Client: The target is an HTH-like domain-containing protein from Alphaproteobacteria: MAFEALVLGLRELHSEAPKGEKVTAIHLFGIRYSAELSTFTMSDLSKIAENAGLSPKYGTEIRKMVRLSRYVEEKIK

The starting nanobody, numbered sequentially, is: DVQLVESGGGLVQPGGSLRLSCAASESLARYPMMAWYRQGPGEQRELVAVILGERITAYADSVKGRFTISRDNAKNMVYLLMSNLRPEDTAVYYCNRWNGTPWGQGTQVTVSS

Backbone model:
């Protein structure tokens, strides 16, 4: 249930991102939803990316951004 | 810690409707994922519905098409509109952020003929 919502959240951020900012949107996803994403395994993060229609390799990028969120926060929501 | 007060439960006949409310002690804008849970007699608390942001929702299969989660961040409220209620929906209902603590007291929903 939370997994499904996060897949849709990733699709929304990615689809709405300007050209040239598609990867930035994936990074923003990891920062914005870091609390929720921190409860998931690396395998689940890869599946979230895949189910959002993206390469499962972006699971690693999401995890990096969840870790980075300990030190940074989103300026604009 | 955010404090949560659930309300709107009651006794209702099968096929009936109820709207549950959840009032938060602080801005819900800080909590992207909010959820409703329920706990039936002798059961573990189970996830019923989630909302991510204001419009992305997901539901347990047992309630799909009958329950609607929504939120109003300006009023710090989360809602659960329950329709076509069944006896198996009888439970104490709780709201919380995803994987959050503490829990409120919940609101009892009883569906009986």
């Amino acid at each position: 249930m939370a997994f499904e919502a996060l897949v849709l959240g990733l699709r929304e951020l990615h689809s709405e991102a300007p050209k040239g900012e598609k990867v930035t949107a994936i990074h923003l996803f990891g920062i914005r939803y870091s609390a929720e994403l921190s409860t998931f395994t690396m395998s689940d993060l890869s599946k979230i990316a895949e189910n959002a229609g993206l390469s499962p390799k972006y699971g690693t990028e999401i995890r990096k951004m969840v870790r980075l969120s300990r030190y940074v926060e989103e300026k604009i929501k | 810690d955010v404090q949560l007060v659930e309300s709107g439960g009651g006794l209702v006949q099968p096929g009936g409707s109820l709207r549950l409310s959840c009032a938060a002690s602080e801005s819900l804008a800080r909590y992207p994922m909010m959820a409703w849970y329920r706990q039936g007699p002798g059961e573990q608390r189970e996830l019923v519905a989630v909302i991510l942001g204001e419009r992305i929702t997901a539901y347990a299969d047992s309630v799909k098409g009958r329950f609607t989660i929504s939120r109003d961040n300006a009023k710090n409220m989360v809602y659960l509109l329950m329709s076509n209620l069944r006896p198996e929906d009888t439970a104490v209902y709780y709201c919380n952020r995803w994987n959050g603590t503490p829990w409120g007291q919940g609101t009892q929903v009883t569906v009986s003929s």

Consultant: All structures and effects on binding here are a model's predictions, presumably reasonable but not measured.

Client: The binder's R55, in CDR2, forms salt bridges with the target's E12 and E16. Does R55→H do anything to predicted binding?

Consultant: Yes, it strengthens it, so this becomes the template, the design that later candidates build on and are compared with. H55 hydrogen-bonds to E12. The contacts don't explain the gain, but the salt bridges appear dispensable.

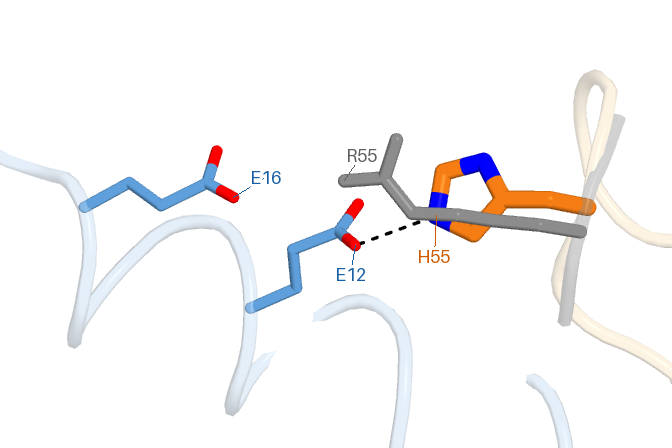
R55→H beside target E12 and E16, with the old side chain gray, the new one orange and target residues blue. Throughout, dashed lines are the polar contacts of just the one model drawn; a bond that most other predictions lack is treated as absent in the text.

Client: L52, in CDR2, rests against the target's A5, L6 and Y33. Is predicted binding preserved with L52→E?

Consultant: No, it's greatly reduced, and no reliable pose emerges. Burying a charge against that largely nonpolar patch is probably too costly.

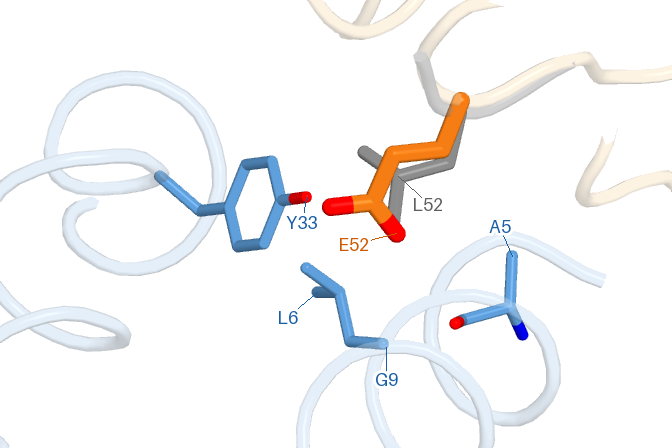
L52→E laid onto the earlier pose, with target A5, L6, G9 and Y33.

Client: Besides H55's bond to target E12, the binder's A58 touches M1, and N99 in CDR3 touches T39. Would H55→K + A58→V + N99→G be expected to raise or lower binding?

Consultant: Raise it, most likely, and all three enter the template. V58 covers the target's M1, E4 and A5, while K55 and G99 make no lasting contact and the binder's A60 leaves M1. Valine's fuller packing is a plausible cause, though the replacements aren't separated here.

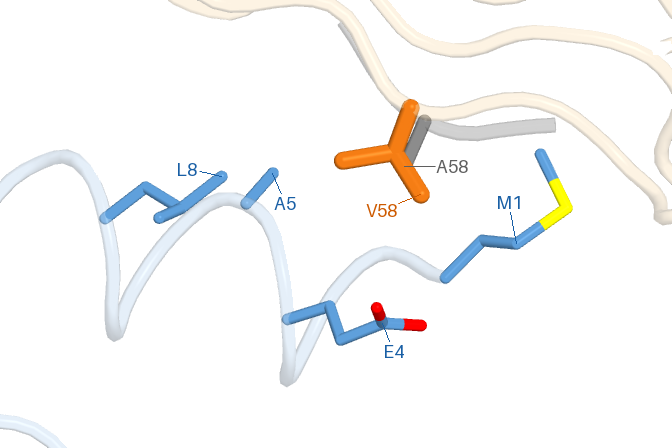
A58→V with target M1, E4, A5 and L8.

Client: V50, in CDR2, sits against the target's M1. Assume V50→T is introduced. Is binding predicted to drop?

Consultant: Yes, it's predicted to drop. T50 only grazes M1 and A5. Threonine is about valine's size but trades a methyl for a hydroxyl, which probably suits the greasy methionine less well.

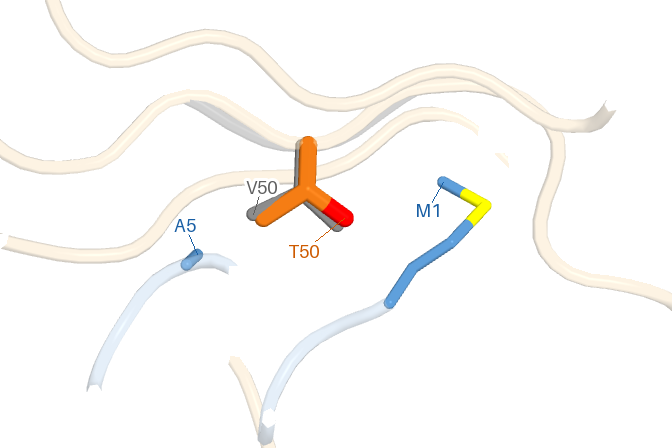
V50→T with target M1 and A5.

Client: In CDR2, L52 contacts the target's A5, L6 and Y33, I56 contacts A5 and L8, and Y59 brushes M1. Does L52→I + I56→S + Y59→L change predicted binding?

Consultant: Yes, it weakens it sharply, and the pose shifts. I52 moves to the target's L8 and E12, S56 has no stable contact, and L59 still brushes M1. The binder's P32 leaves Y33 and E36, while its M33 trades A2 for A5, G9 and Y33. Reshaping two hydrophobic contacts together may unseat the loop.

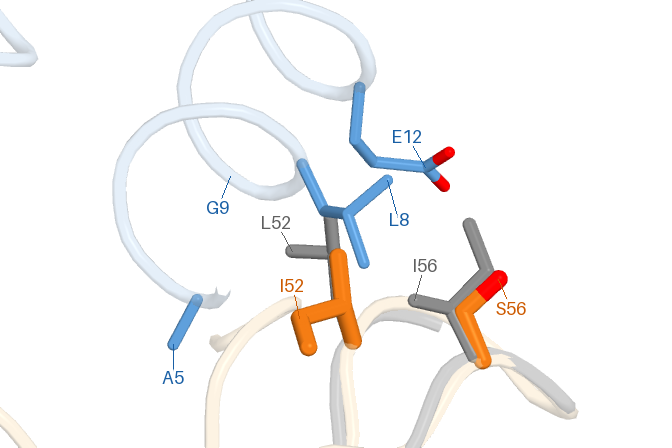
L52→I and I56→S, the old binder laid onto the new pose, with target A5, L8, G9 and E12.

Client: Take I56 alone, lying on the target's A5 and L8. Is binding preserved in the modelled I56→L variant?

Consultant: No, it's much reduced. L56 keeps L8 but loses A5. The two side chains are isomers, so shape seems decisive: isoleucine branches nearer the backbone, which may let it meet both helix residues.

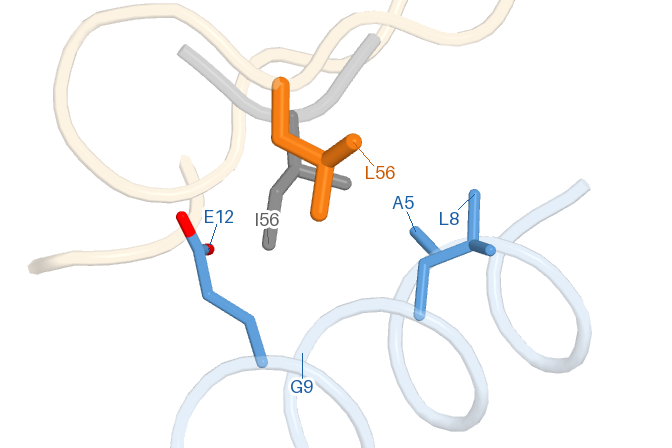
I56→L with target A5, L8, G9 and E12.

Client: V58, in CDR2, covers the target's M1, E4 and A5. Would V58→T be expected to raise or lower binding?

Consultant: Neither; it would likely leave binding about level, so the template keeps valine. T58 holds the same contacts and hydrogen-bonds to M1's backbone. That bond may offset the cost of a polar group in a valine-like shape.

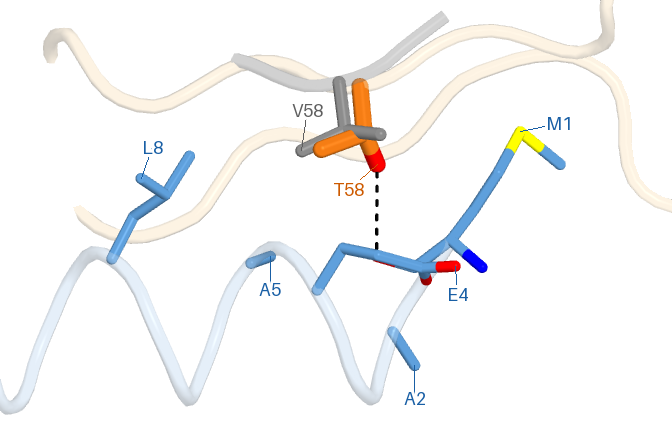
V58→T with target M1, A2, E4, A5 and L8.

Client: The binder's P32, in CDR1, leans on the target's Y33 and E36. With P32→V, is binding predicted to drop?

Consultant: Yes, steeply. V32 retains Y33 but loses E36. Its branched side chain may sit awkwardly here, pulling the loop away from the glutamate.

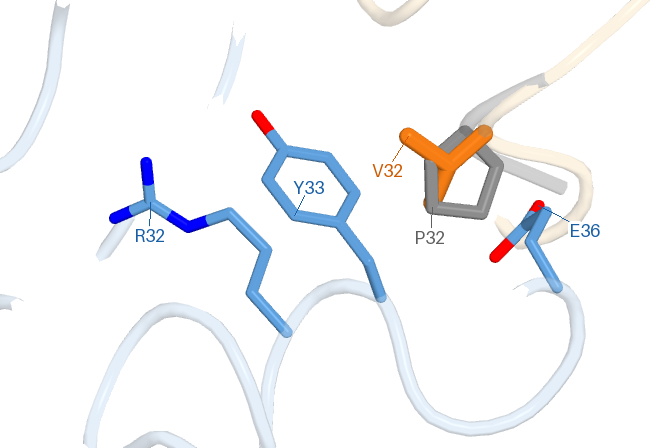
P32→V with target R32, Y33 and E36.

Client: Back to V58, on the target's M1, E4 and A5. Does V58→L do anything to predicted binding?

Consultant: Yes, it weakens it. L58 touches the same residues, so the contacts alone don't say why. A longer side chain may simply fit less comfortably.

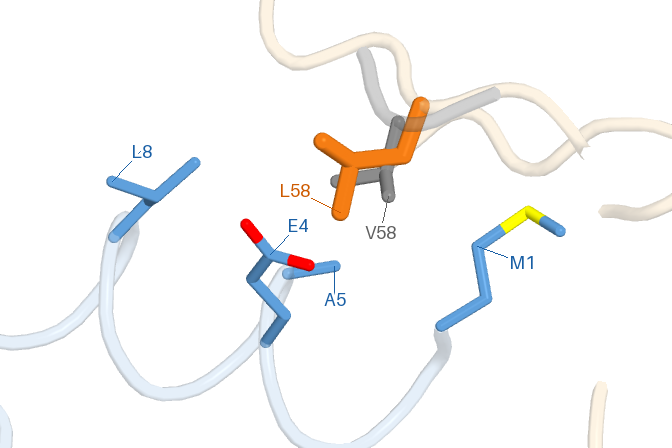
V58→L with target M1, E4, A5 and L8.

Client: Y31, in CDR1, skims the target's E36, I56 lies on A5 and L8, and V58 on M1, E4 and A5. Is predicted binding preserved with Y31→V + I56→T + V58→I?

Consultant: No, it falls heavily, and the model cannot place the binder with confidence. A polar threonine at the sensitive position 56 is a reasonable suspect, but the other replacements may contribute.

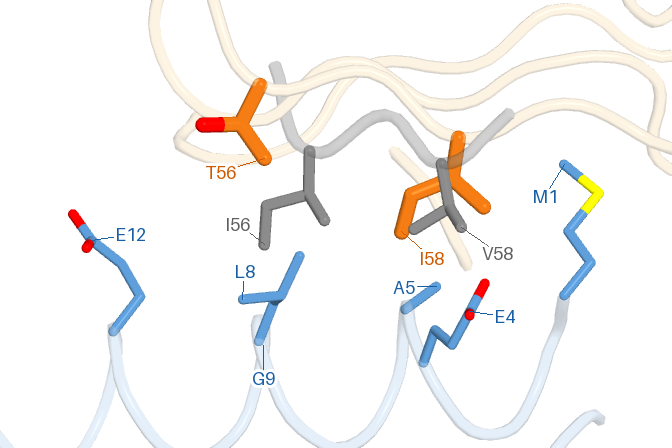
V58→I and I56→T with target M1, E4, A5, L8, G9 and E12.

Client: Y31 skims the target's E36, V50 meets M1, and L52 meets A5, L6 and Y33. Should we expect Y31→G + V50→I + L52→F to raise or lower binding?

Consultant: Lower it, most likely. G31 grazes the target's Y33, I50 adds A2, and F52 adds G9 and F29. The binder's R30 gains backbone-involving hydrogen bonds with Y33 and E74, and packs against the latter, but P32 loses Y33 and E36. Extra bulk and a more flexible CDR1 may displace contacts worth more than the new ones.

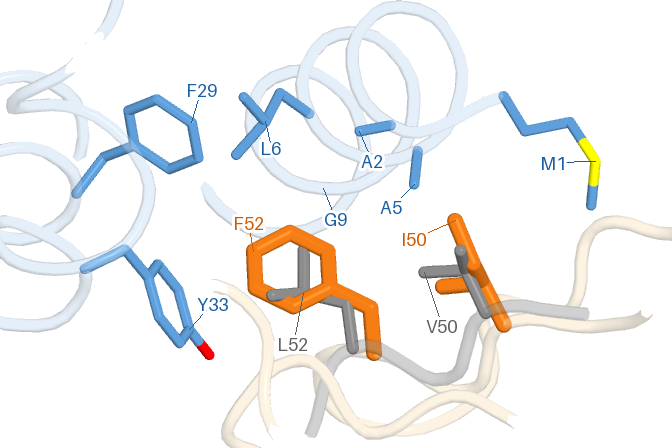
L52→F and V50→I with target M1, A2, A5, L6, G9, F29 and Y33.

Client: Assume V58→H, replacing the valine on the target's M1, E4 and A5. Is binding predicted to drop?

Consultant: Yes, by a wide margin. H58 keeps M1 and E4 but loses A5. A broad, polar ring probably cannot nestle against the helix as valine does.

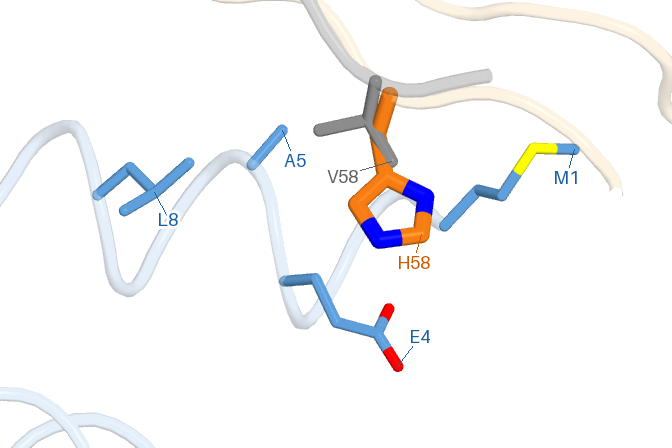
V58→H with target M1, E4, A5 and L8.

Client: P32 rests on the target's Y33 and E36. Does P32→H do anything to predicted binding?

Consultant: Yes, it strengthens it, and H32 joins the template. It lies against the target's R32 and Y33, hydrogen-bonds to R32's backbone, and bonds to E36 through its own backbone. Proline lacks a backbone NH to donate. Valine has one yet fared badly, so histidine's flat, hydrogen-bonding ring probably matters too.

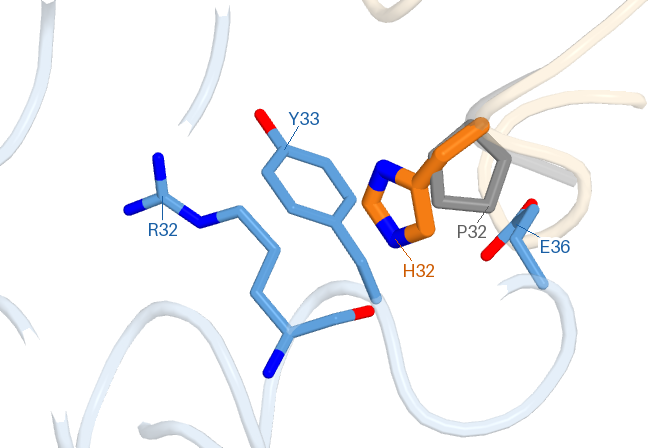
P32→H with target R32, Y33 and E36.

Client: In CDR1, L28 and A29 have no regular target contact, and Y31 skims E36. Is predicted binding preserved with L28→T + A29→L + Y31→N?

Consultant: No, it's reduced. T28 and L29 stay clear of the target and N31 meets its R32, but the binder's H32 loses its packing on R32 and Y33. These neighbours may help by holding the loop in shape.

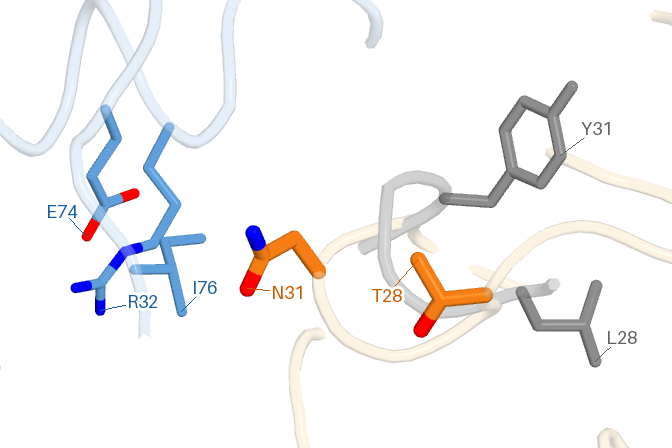
Y31→N and L28→T, the old binder laid onto the new pose, with target R32, E74 and I76.

Client: Y59 only brushes the target's M1. Would Y59→R be expected to raise or lower binding?

Consultant: Neither; it would likely change little, and the template stands. R59 brushes M1 too, and the binder's A60 regains contact with it. Position 59 seems peripheral enough to accept a charge.

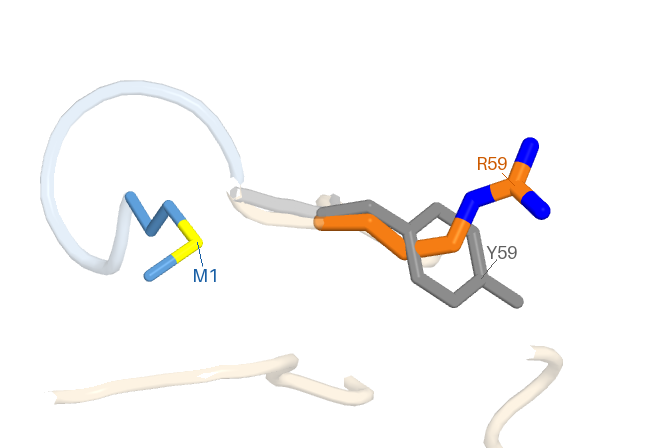
Y59→R with target M1.

Client: The binder's M33, in CDR1, contacts the target's A2, L6 and E36, with a backbone hydrogen bond to E36. L52 meets A5, L6 and Y33, and I56 meets A5 and L8. Given M33→L + L52→I + I56→L, is binding predicted to drop?

Consultant: Yes, drastically, with no dependable pose. All three remain hydrophobic, which again points to shape. I56→L is very damaging alone, so the others' share is unclear.

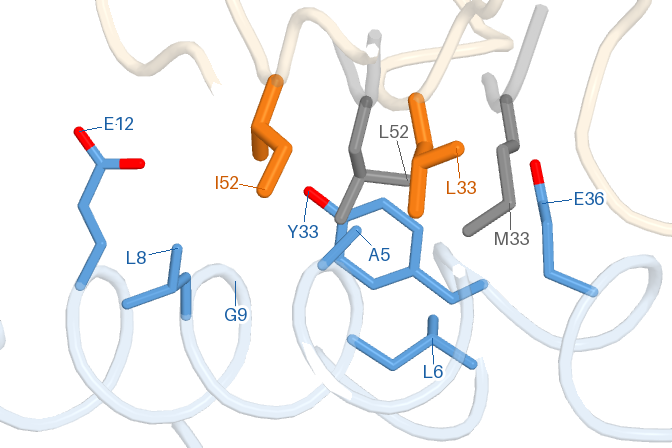
M33→L and L52→I with target A5, L6, L8, G9, E12, Y33 and E36.

Client: Those same binder residues line the target's helix from A2 to L8 and reach Y33 and E36. Does M33→Q + L52→W + I56→V alter predicted binding?

Consultant: Yes, it weakens it severely, again leaving the pose uncertain. Glutamine adds polarity, tryptophan adds bulk and valine removes a carbon; any of these could spoil a close nonpolar fit.

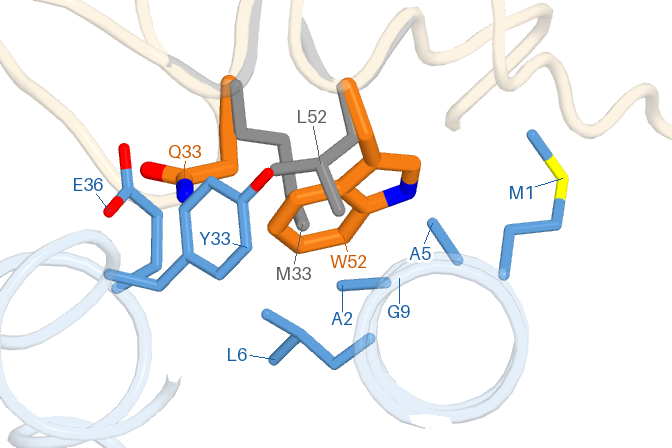
L52→W and M33→Q laid onto the earlier pose, with target M1, A2, A5, L6, G9, Y33 and E36.

Client: Is predicted binding preserved with V58→G, at the valine covering the target's M1, E4 and A5?

Consultant: No, it's reduced. G58 hardly reaches M1, although the binder's W98 gains packing on T39. Removing the side chain probably leaves a gap, supporting the idea that valine's packing is useful.

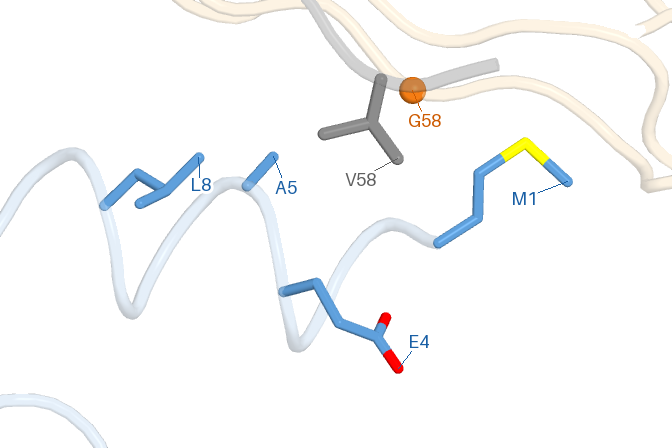
V58→G with target M1, E4, A5 and L8.

Client: Y31 skims the target's E36, I56 lies on A5 and L8, and V58 on M1, E4 and A5. Would Y31→Q + I56→V + V58→I be expected to raise or lower binding?

Consultant: Lower it, most likely, and by a lot. Each new residue keeps its predecessor's partners, and the binder's R30 even gains a salt bridge with target E73. The contacts don't explain this loss.

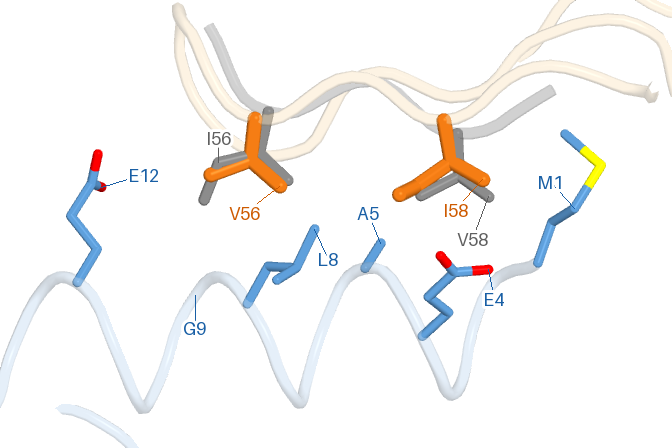
V58→I and I56→V with target M1, E4, A5, L8, G9 and E12.

Client: Which design comes out best overall?

Consultant: The template carrying P32→H + R55→K + A58→V + N99→G. It has a confidently modelled interface and is predicted to bind far better than the start: DVQLVESGGGLVQPGGSLRLSCAASESLARYHMMAWYRQGPGEQRELVAVILGEKITVYADSVKGRFTISRDNAKNMVYLLMSNLRPEDTAVYYCNRWGGTPWGQGTQVTVSS

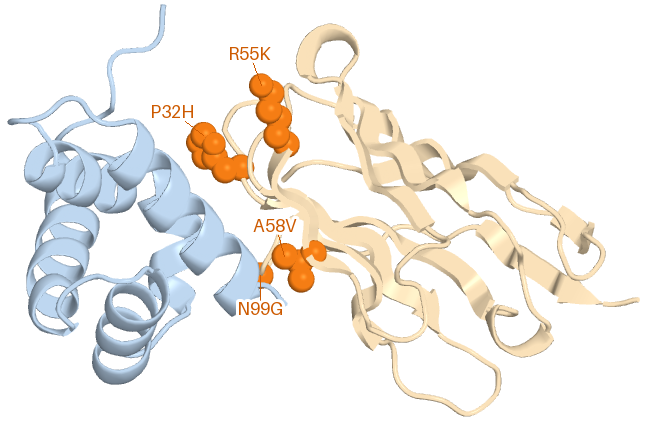
The final complex, target pale blue and binder pale orange, with side chains that differ from the start as orange spheres.

Client: What does this target want from a binder?

Consultant: The predictions favor closely fitted nonpolar side chains along the target's first helix and the M1 preceding it. The binder's L47 and V50 meet M1, M33 covers A2 and L6, L52 spans A5, L6 and Y33, and I56 rests on A5 and L8. Position 58 does best with a small branched residue, valine or threonine.

Beside that patch, they favor hydrogen bonding: histidine at binder position 32 engages the target's R32, the backbones of H32 and M33 bond to E36, and W98 bonds to T39 while lying against A2 and E36. Salt bridges from position 55 appear unnecessary, and position 59 tolerates arginine.

They disfavor a negative charge at binder position 52, threonine at 50, leucine at 56, valine at 32, and glycine, leucine or histidine at 58. Combinations that disturb CDR1's hold on the target's Y33 also fare poorly, even when they add contacts elsewhere.